Client: What surface of the target does this binder cover?

Consultant: Mostly a face of beta strands on a bacterial organic solvent tolerance-like N-terminal domain-containing protein. A 78-residue minibinder lays its own strands against it. Every structure and change in binding here is computed, not measured.

Client: The target's sequence is MKGMKTIFSVLPLMALGECTQHFGTTTCGPGQIQMLDVAGMVYIHDTTVIGETKINGTAHARNSQLNALELNGLGQFNQVLVKGAAKVVGYLEATQSQFNQLTVVAEQLLLDQTEVGPIRIQSHAGQGPVIWLKNGSHVKGNICFEGDKGTVKLNGGASISGQVINGQIIETSK

The starting binder is MNYLIFVGAVEISGKNRKLYERQSFAKTLEEAKEIAEKFIDEAKAEFSNGASFFAFIFDLGEDPQLVSIFLRSSDDDD

Co-folded model of the target and the binder:
């Protein structure tokens, strides 16, 4: 019974504010928590995070509301509202989600059925980043490529209200 | 275990996308960097042109902190 003792002895300390931790994985929800600052694999569902969310690793979120977001790693968001400043370094894909703004350091960004305010993006790998806007996604401000010239790929009725600064727009087939 | 290494890769083409993610741990920063580069090289064998690769190294002190970042693309090889 050795593995079961270890799990139970850490549960009370790890279950604060609707989150639990098991073997490098943090799972939050449903509920409301004041903040989140974790590393490893993170699953967030049906949760409101009132303050900051900081994740170092992977973040899989659905049906949730966040405020300020700092993600270093990989994010897969579905039906997530990010009300505060959002900073992502690595990779983000969002579906049926909403961001007031995005600051990204990545080679690629994927937005599907997603609405976002201004985007600032750069890449550190010697070529410009690519933003994929799919299936009715809409950017309600400018897209600013802050390093190498970037590319915005549009399909499925995706649109941009503002300008693409230091980048080009390519419409792809539906 | 003092360091967490996270490696990811993504390839987006048309309507398809392919993701890869892998984690590991290391005792020293030097070992962590070696693991990150090795995992990126291994991931490149599974992906086509236009793929993006990234690795992160976190110091697992009381608060995990990002201490190294690697961003690569398949077109940036020597």
């Amino acid at each position: 019974m050795k593995g079961m003792k270890t799990i139970f002895s850490v549960l009370p300390l790890m279950a604060l504010g609707e989150c639990t931790q098991h073997f490098g994985t943090t799972t939050c929800g449903p509920g409301q928590i004041q903040m989140l600052d974790v590393a490893g694999m993170v699953y967030i569902h049906d949760t409101t995070v009132i303050g900051e969310t900081k994740i170092n690793g992977t973040a899989h979120a659905r049906n949730s509301q966040l405020n300020a977001l700092e993600l270093n790693g990989l994010g897969q968001f579905n039906q997530v509202l990010v009300k505060g400043a959002a900073k992502v370094v690595g990779y983000l894909e969002a579906t049926q989600s909403q961001f007031n703004q995005l600051t990204v350091v990545a080679e690629q960004l994927l937005l599907d059925q997603t609405e976002v305010g201004p985007i600032r993006i750069q890449s550190h790998a010697g070529q410009g980043p690519v933003i994929w806007l799919k299936n009715g996604s809409h950017v309600k401000g400018n897209i600013c490529f802050e390093g190498d010239k970037g590319t915005v790929k549009l399909n499925g009725g995706a649109s941009i209200s503002g300008q693409v600064i230091n980048g080009q727009i390519i419409e792809t087939s539906k | 275990m003092n360091y967490l290494i996270f490696v990811g890769a993504v390839e987006i083409s048309g309507k398809n996308r392919k993701l890869y993610e892998r984690q590991s741990f290391a005792k020293t920063l030097e070992e962590a960097k070696e693991i990150a580069e090795k995992f990126i090289d291994e991931a490149k064998a599974e992906f086509s042109n236009g793929a993006s690769f990234f690795a992160f190294i976190f110091d697992l002190g009381e608060d995990p902190q990002l201490v190294s970042i690697f961003l690569r693309s398949s077109d940036d090889d020597d």

Each step makes one mutation in the reference, the best design so far. How would you tag binder glutamate 11 to aspartate: better, worse or a tie?

Consultant: Worse, by prediction. In the first strand, Glu11 only grazes target Gln108, and the shorter aspartate has no lasting contact. Binder Gly14 also loses its backbone hydrogen bond to target Lys134. Aspartate suits strands poorly, which may unsettle this stretch.

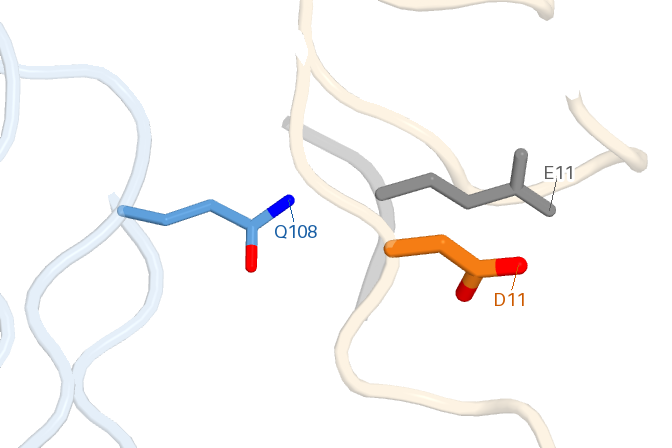
Binder glutamate 11 to aspartate beside target Gln108, with the old side chain gray, the new one orange and target residues blue. The close-ups each come from a single predicted structure, whose polar contacts are dashed; the text follows the consensus of the predictions, so the two can differ.

Client: After aspartate 75 to alanine, how well does it bind?

Consultant: Probably about as well as before, the prediction says. This loop residue merely brushes target Gln127, so little seems lost when alanine gives up that contact.

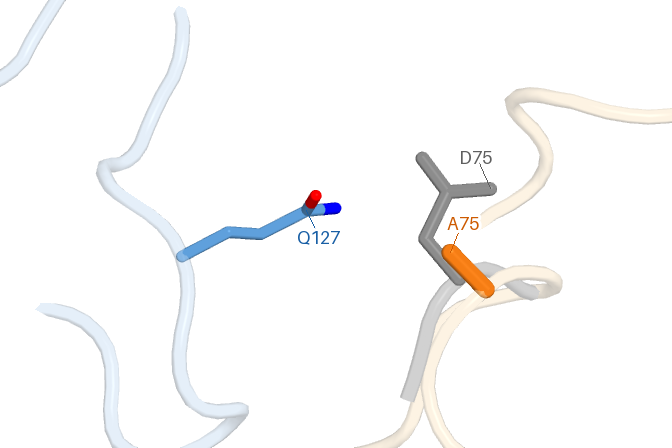
Binder aspartate 75 to alanine, with target Gln127.

Client: I'm deciding whether to order glutamate 21 to glycine. Does it bind better or worse than the reference?

Consultant: Worse; predicted binding drops. Glycine loses the second strand's light contact with target Thr58 and His60, and binder Pro64 loses its backbone hydrogen bond to target Asn56. Glycine's flexibility may loosen the strand.

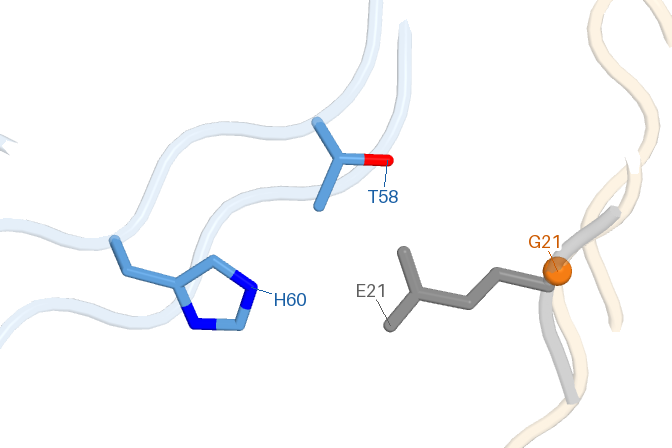
Binder glutamate 21 to glycine, with target Thr58 and His60.

Client: Would isoleucine 12 to phenylalanine help or hurt?

Consultant: It is predicted to hurt. Both side chains reach from the first strand to target Gln108, Leu110 and Trp132, but with the ring, binder Gly14's hydrogen bond to target Lys134 disappears. The extra bulk may displace the neighbouring loop.

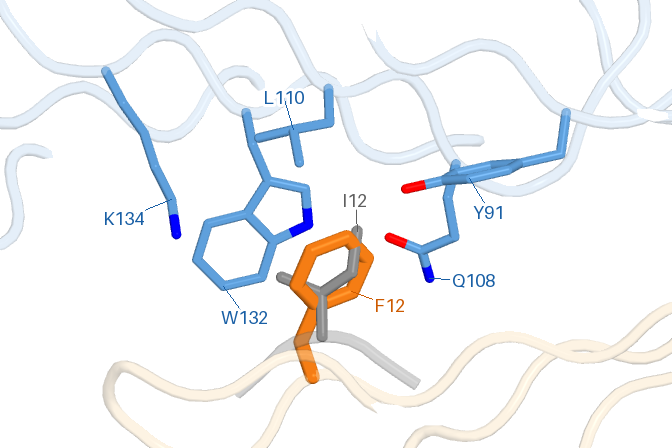
Binder isoleucine 12 to phenylalanine, with target Tyr91, Gln108, Leu110, Trp132 and Lys134.

Client: What tag does glutamate 21 to valine get?

Consultant: A predicted tie, so the starting design remains the reference. Valine lightly touches target Thr58 and Leu74 instead of Thr58 and His60. Taken with glycine, this suggests the charge is dispensable if the replacement supports a strand.

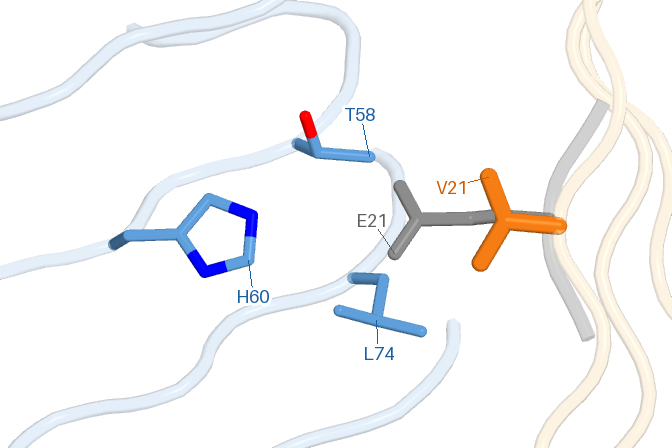
Binder glutamate 21 to valine, with target Thr58, His60 and Leu74.

Client: How well does it bind after glutamine 65 to serine?

Consultant: Probably better than before, by prediction, and Ser65 is carried forward. Neither residue makes steady target contact from this fourth-strand position. Elsewhere, binder Leu4 gains target Ala39, and binder Gln23 gains target Gly40 and Met41, while binder Pro64 and Leu66 lose packing. The benefit may come from a shift in seating.

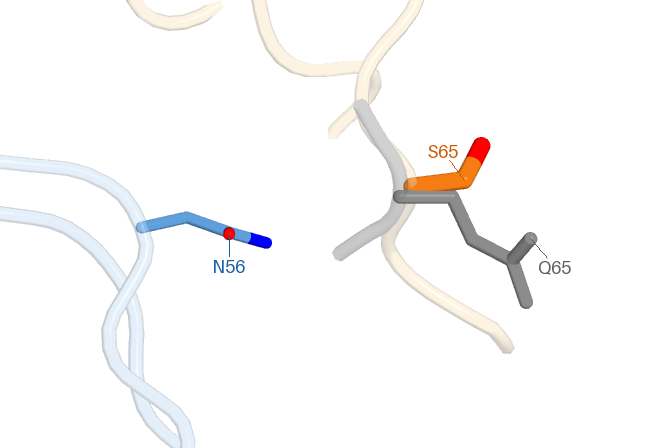
Binder glutamine 65 to serine, with target Asn56.

Client: If I order isoleucine 12 to alanine, is that better or worse than the new reference?

Consultant: Far worse; predicted binding drops, and no reliable bound arrangement emerges. A methyl group presumably cannot fill isoleucine's place against target Gln108, Leu110 and Trp132. Since phenylalanine also falls short, the site seems to favor a medium-sized hydrophobic side chain.

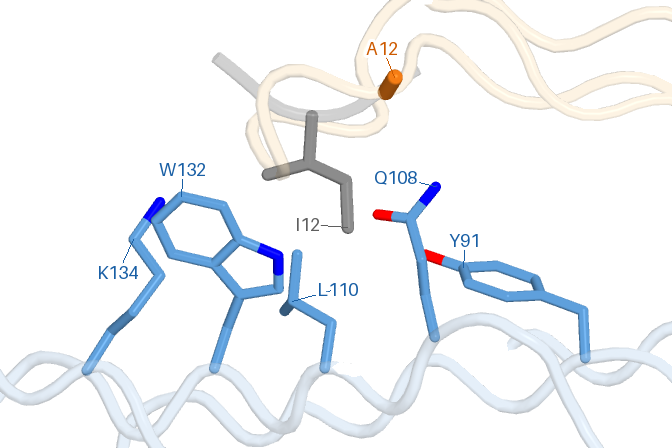
Binder isoleucine 12 to alanine, with target Tyr91, Gln108, Leu110, Trp132 and Lys134.

Client: Does asparagine 16 to proline help or hurt?

Consultant: It hurts in the prediction. Neither residue holds the target from this second-strand position, yet binder Leu4 and Gln23 lose packing, and binder Glu21 loses a hydrogen bond to target Thr58. Proline restricts the backbone and lacks an amide hydrogen, so it may distort the strand.

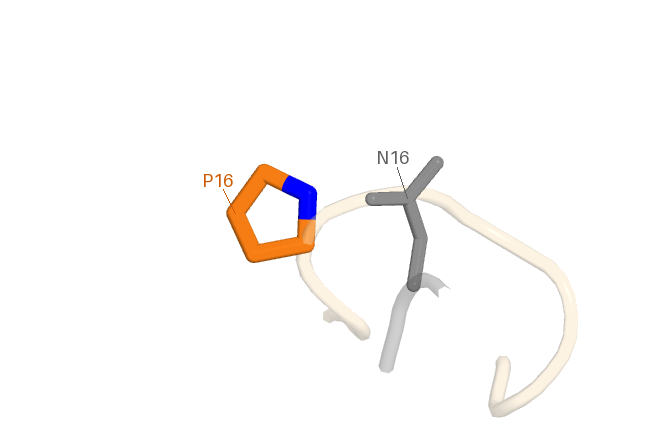
Binder asparagine 16 to proline, with no target residue near enough to draw.

Client: Better, worse or a tie for leucine 71 to tryptophan?

Consultant: Better, as modelled, and Trp71 joins Ser65 in the reference. In the fourth strand, leucine rests on target Val105, whereas tryptophan also covers Val89, Gly90 and Ala106. These small nonpolar residues plausibly offer room for a broad ring. Binder Glu21 and Ser52 also gain hydrogen bonds to target His60 and Glu107, respectively.

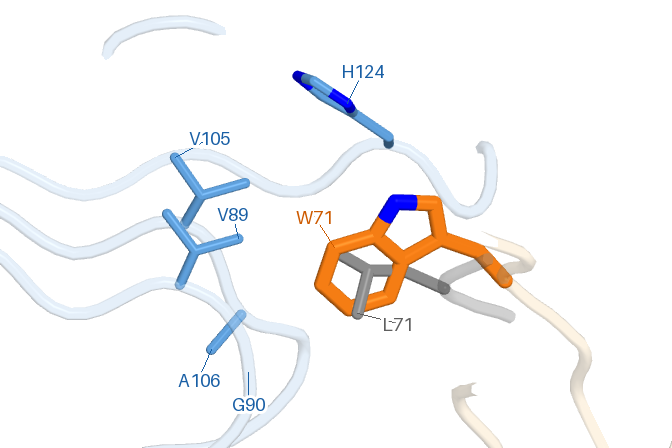
Binder leucine 71 to tryptophan, with target Val89, Gly90, Val105, Ala106 and His124.

Client: How does it bind after phenylalanine 58 to glutamine?

Consultant: Probably less well than before, the prediction says. The third-strand ring lies against target Asn56 and Asn72. Glutamine keeps Asn56 and hydrogen-bonds to it, but loses Asn72, and the newly gained bonds to target His60 and Glu107 vanish. A polar partner apparently cannot replace the ring's coverage.

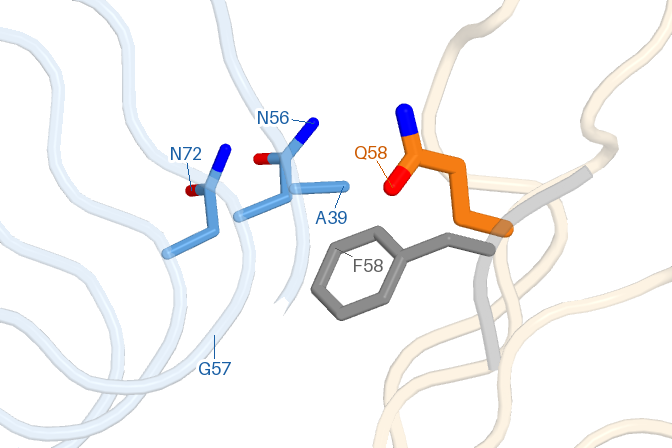
Binder phenylalanine 58 to glutamine, with target Ala39, Asn56, Gly57 and Asn72.

Client: I'm weighing an order of valine 10 to methionine. Better or worse?

Consultant: Much worse; predicted binding drops, with no dependable placement on the target. In the first strand, Val10 sits against target Tyr91 while its backbone hydrogen-bonds to Gln108. Long, flexible methionine may not fit where compact valine does.

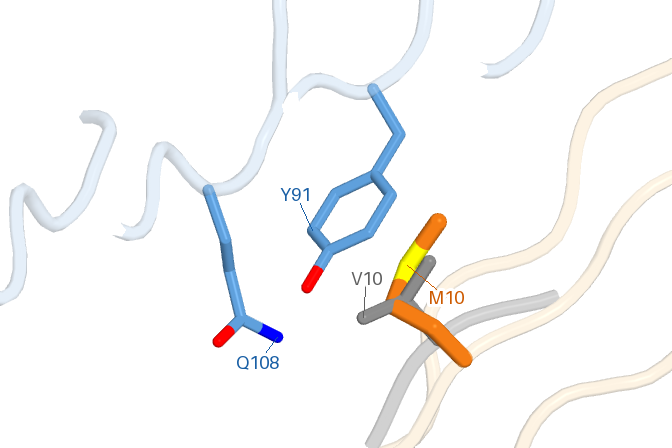
Binder valine 10 to methionine, with target Tyr91 and Gln108.

Client: Would glutamine 23 to phenylalanine help or hurt?

Consultant: It is predicted to help greatly, so Phe23 enters the reference. In the second strand, glutamine contacts target Met41, while the ring spreads over Gly40, Met41, Gly57 and Thr58. Glycines leave backbone exposed, which likely suits a flat aromatic. Binder Glu21 trades its bond to target His60 for packing on Leu74, and binder Phe58 gains target Gly57.

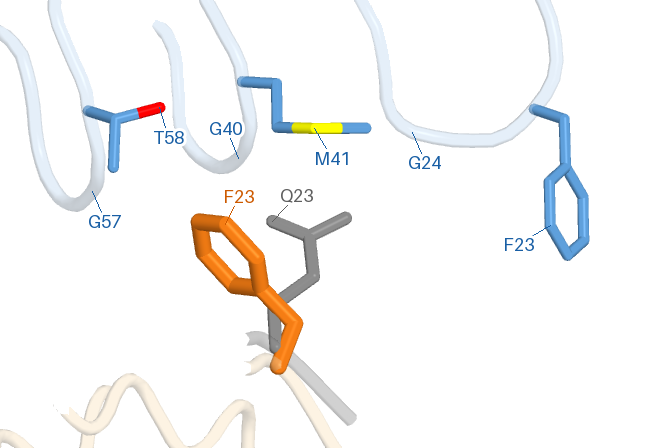
Binder glutamine 23 to phenylalanine, with the target's own Phe23, Gly24, Gly40, Met41, Gly57 and Thr58.

Client: How would you tag asparagine 16 to proline on this reference?

Consultant: Far worse, by prediction, now without a trustworthy bound structure. Asn16 still has no steady target contact, so backbone strain remains the likely cause. The contacts don't explain why the penalty is larger here.

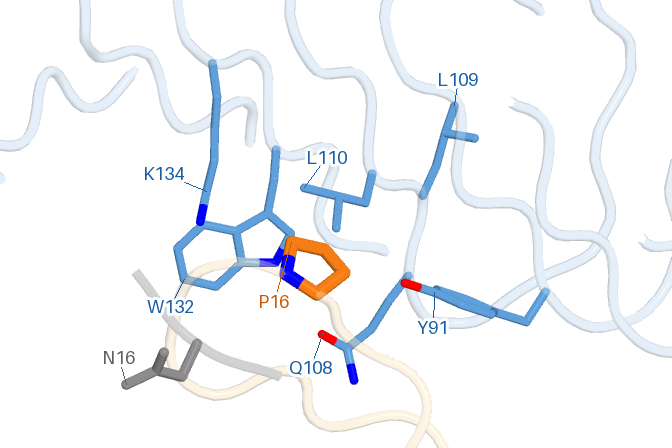
Binder asparagine 16 to proline, laid onto the earlier design's pose, with target Tyr91, Gln108, Leu109, Leu110, Trp132 and Lys134.

Client: After phenylalanine 58 to isoleucine, how well does it bind?

Consultant: Probably far less well, as computed. Isoleucine keeps target Asn56 but loses Gly57 and Asn72, and binder Val10 and Pro64 lose their backbone hydrogen bonds to the target. Alongside glutamine's result, this suggests the ring's shape matters beyond hydrophobicity.

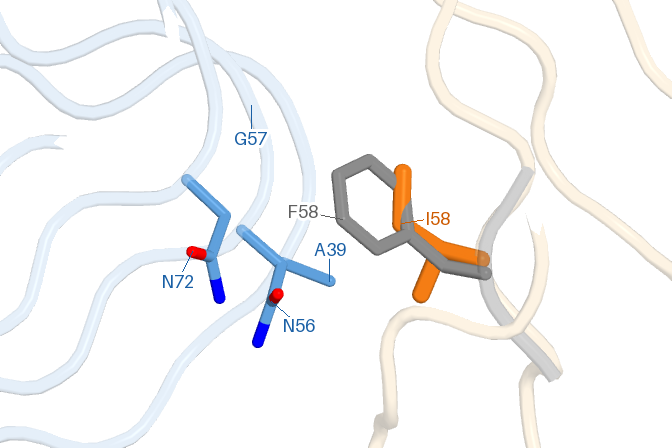
Binder phenylalanine 58 to isoleucine, with target Ala39, Asn56, Gly57 and Asn72.

Client: If I order glycine 14 to aspartate, does it bind better or worse?

Consultant: Neither; predicted binding is about the same, and the reference stands. This loop position keeps its backbone bond to target Lys134, which needs no particular side chain. Aspartate adds contact with target Thr172, and binder Ser13 also bonds to Lys134, without evident benefit.

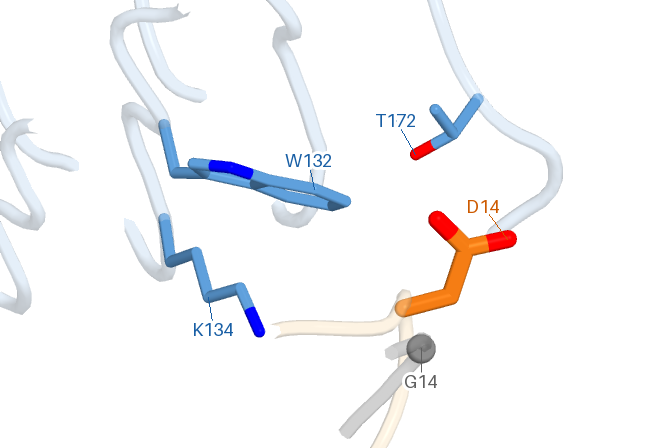
Binder glycine 14 to aspartate, with target Trp132, Lys134 and Thr172.

Client: Does lysine 15 to asparagine help or hurt?

Consultant: Neither, really, in the prediction. Both only skim target Lys134 from the loop, so removing the positive charge seems to matter little.

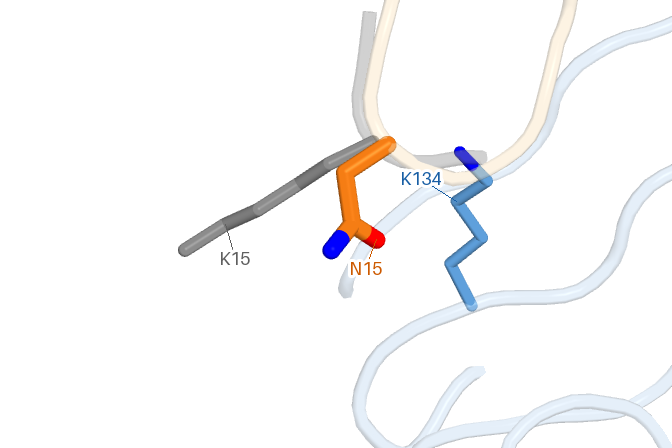
Binder lysine 15 to asparagine, with target Lys134.

Client: Which design is best overall?

Consultant: The one carrying Ser65, Trp71 and Phe23. It has a confidently modelled interface and is predicted to bind far better than the start.

Its sequence is MNYLIFVGAVEISGKNRKLYERFSFAKTLEEAKEIAEKFIDEAKAEFSNGASFFAFIFDLGEDPSLVSIFWRSSDDDD

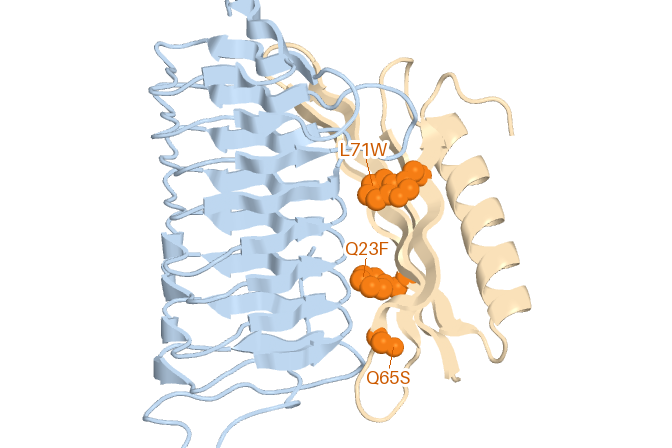
The whole final complex, with the target pale blue, the binder pale orange and side chains that differ from the start as orange spheres.

Client: So what does this target want from a binder?

Consultant: The predictions favor broad aromatics on its small residues and exposed backbone: binder Phe23 over target Gly40 and Gly57, Phe58 across Asn56 and Asn72, and Trp71 over Val89 through Gly90 and Val105 through Ala106. They favor compact, branched hydrophobics in the first strand, with Val10 against target Tyr91 and Ile12 against Gln108 and Trp132. Serine is preferred to glutamine at binder position 65, apparently indirectly.

Binder Phe6, Leu19, Phe54 and Phe56 also supply packing, and Arg17 forms a salt bridge with target Glu93, though no step tests them. Binder loop positions 14, 15 and 75 tolerate the changes tried.

The predictions argue against lengthening Val10, resizing Ile12 or removing the ring at 58. They also disfavor residues that suit strands poorly, such as aspartate at 11, proline at 16 and glycine at 21, even where the side chain scarcely meets the target.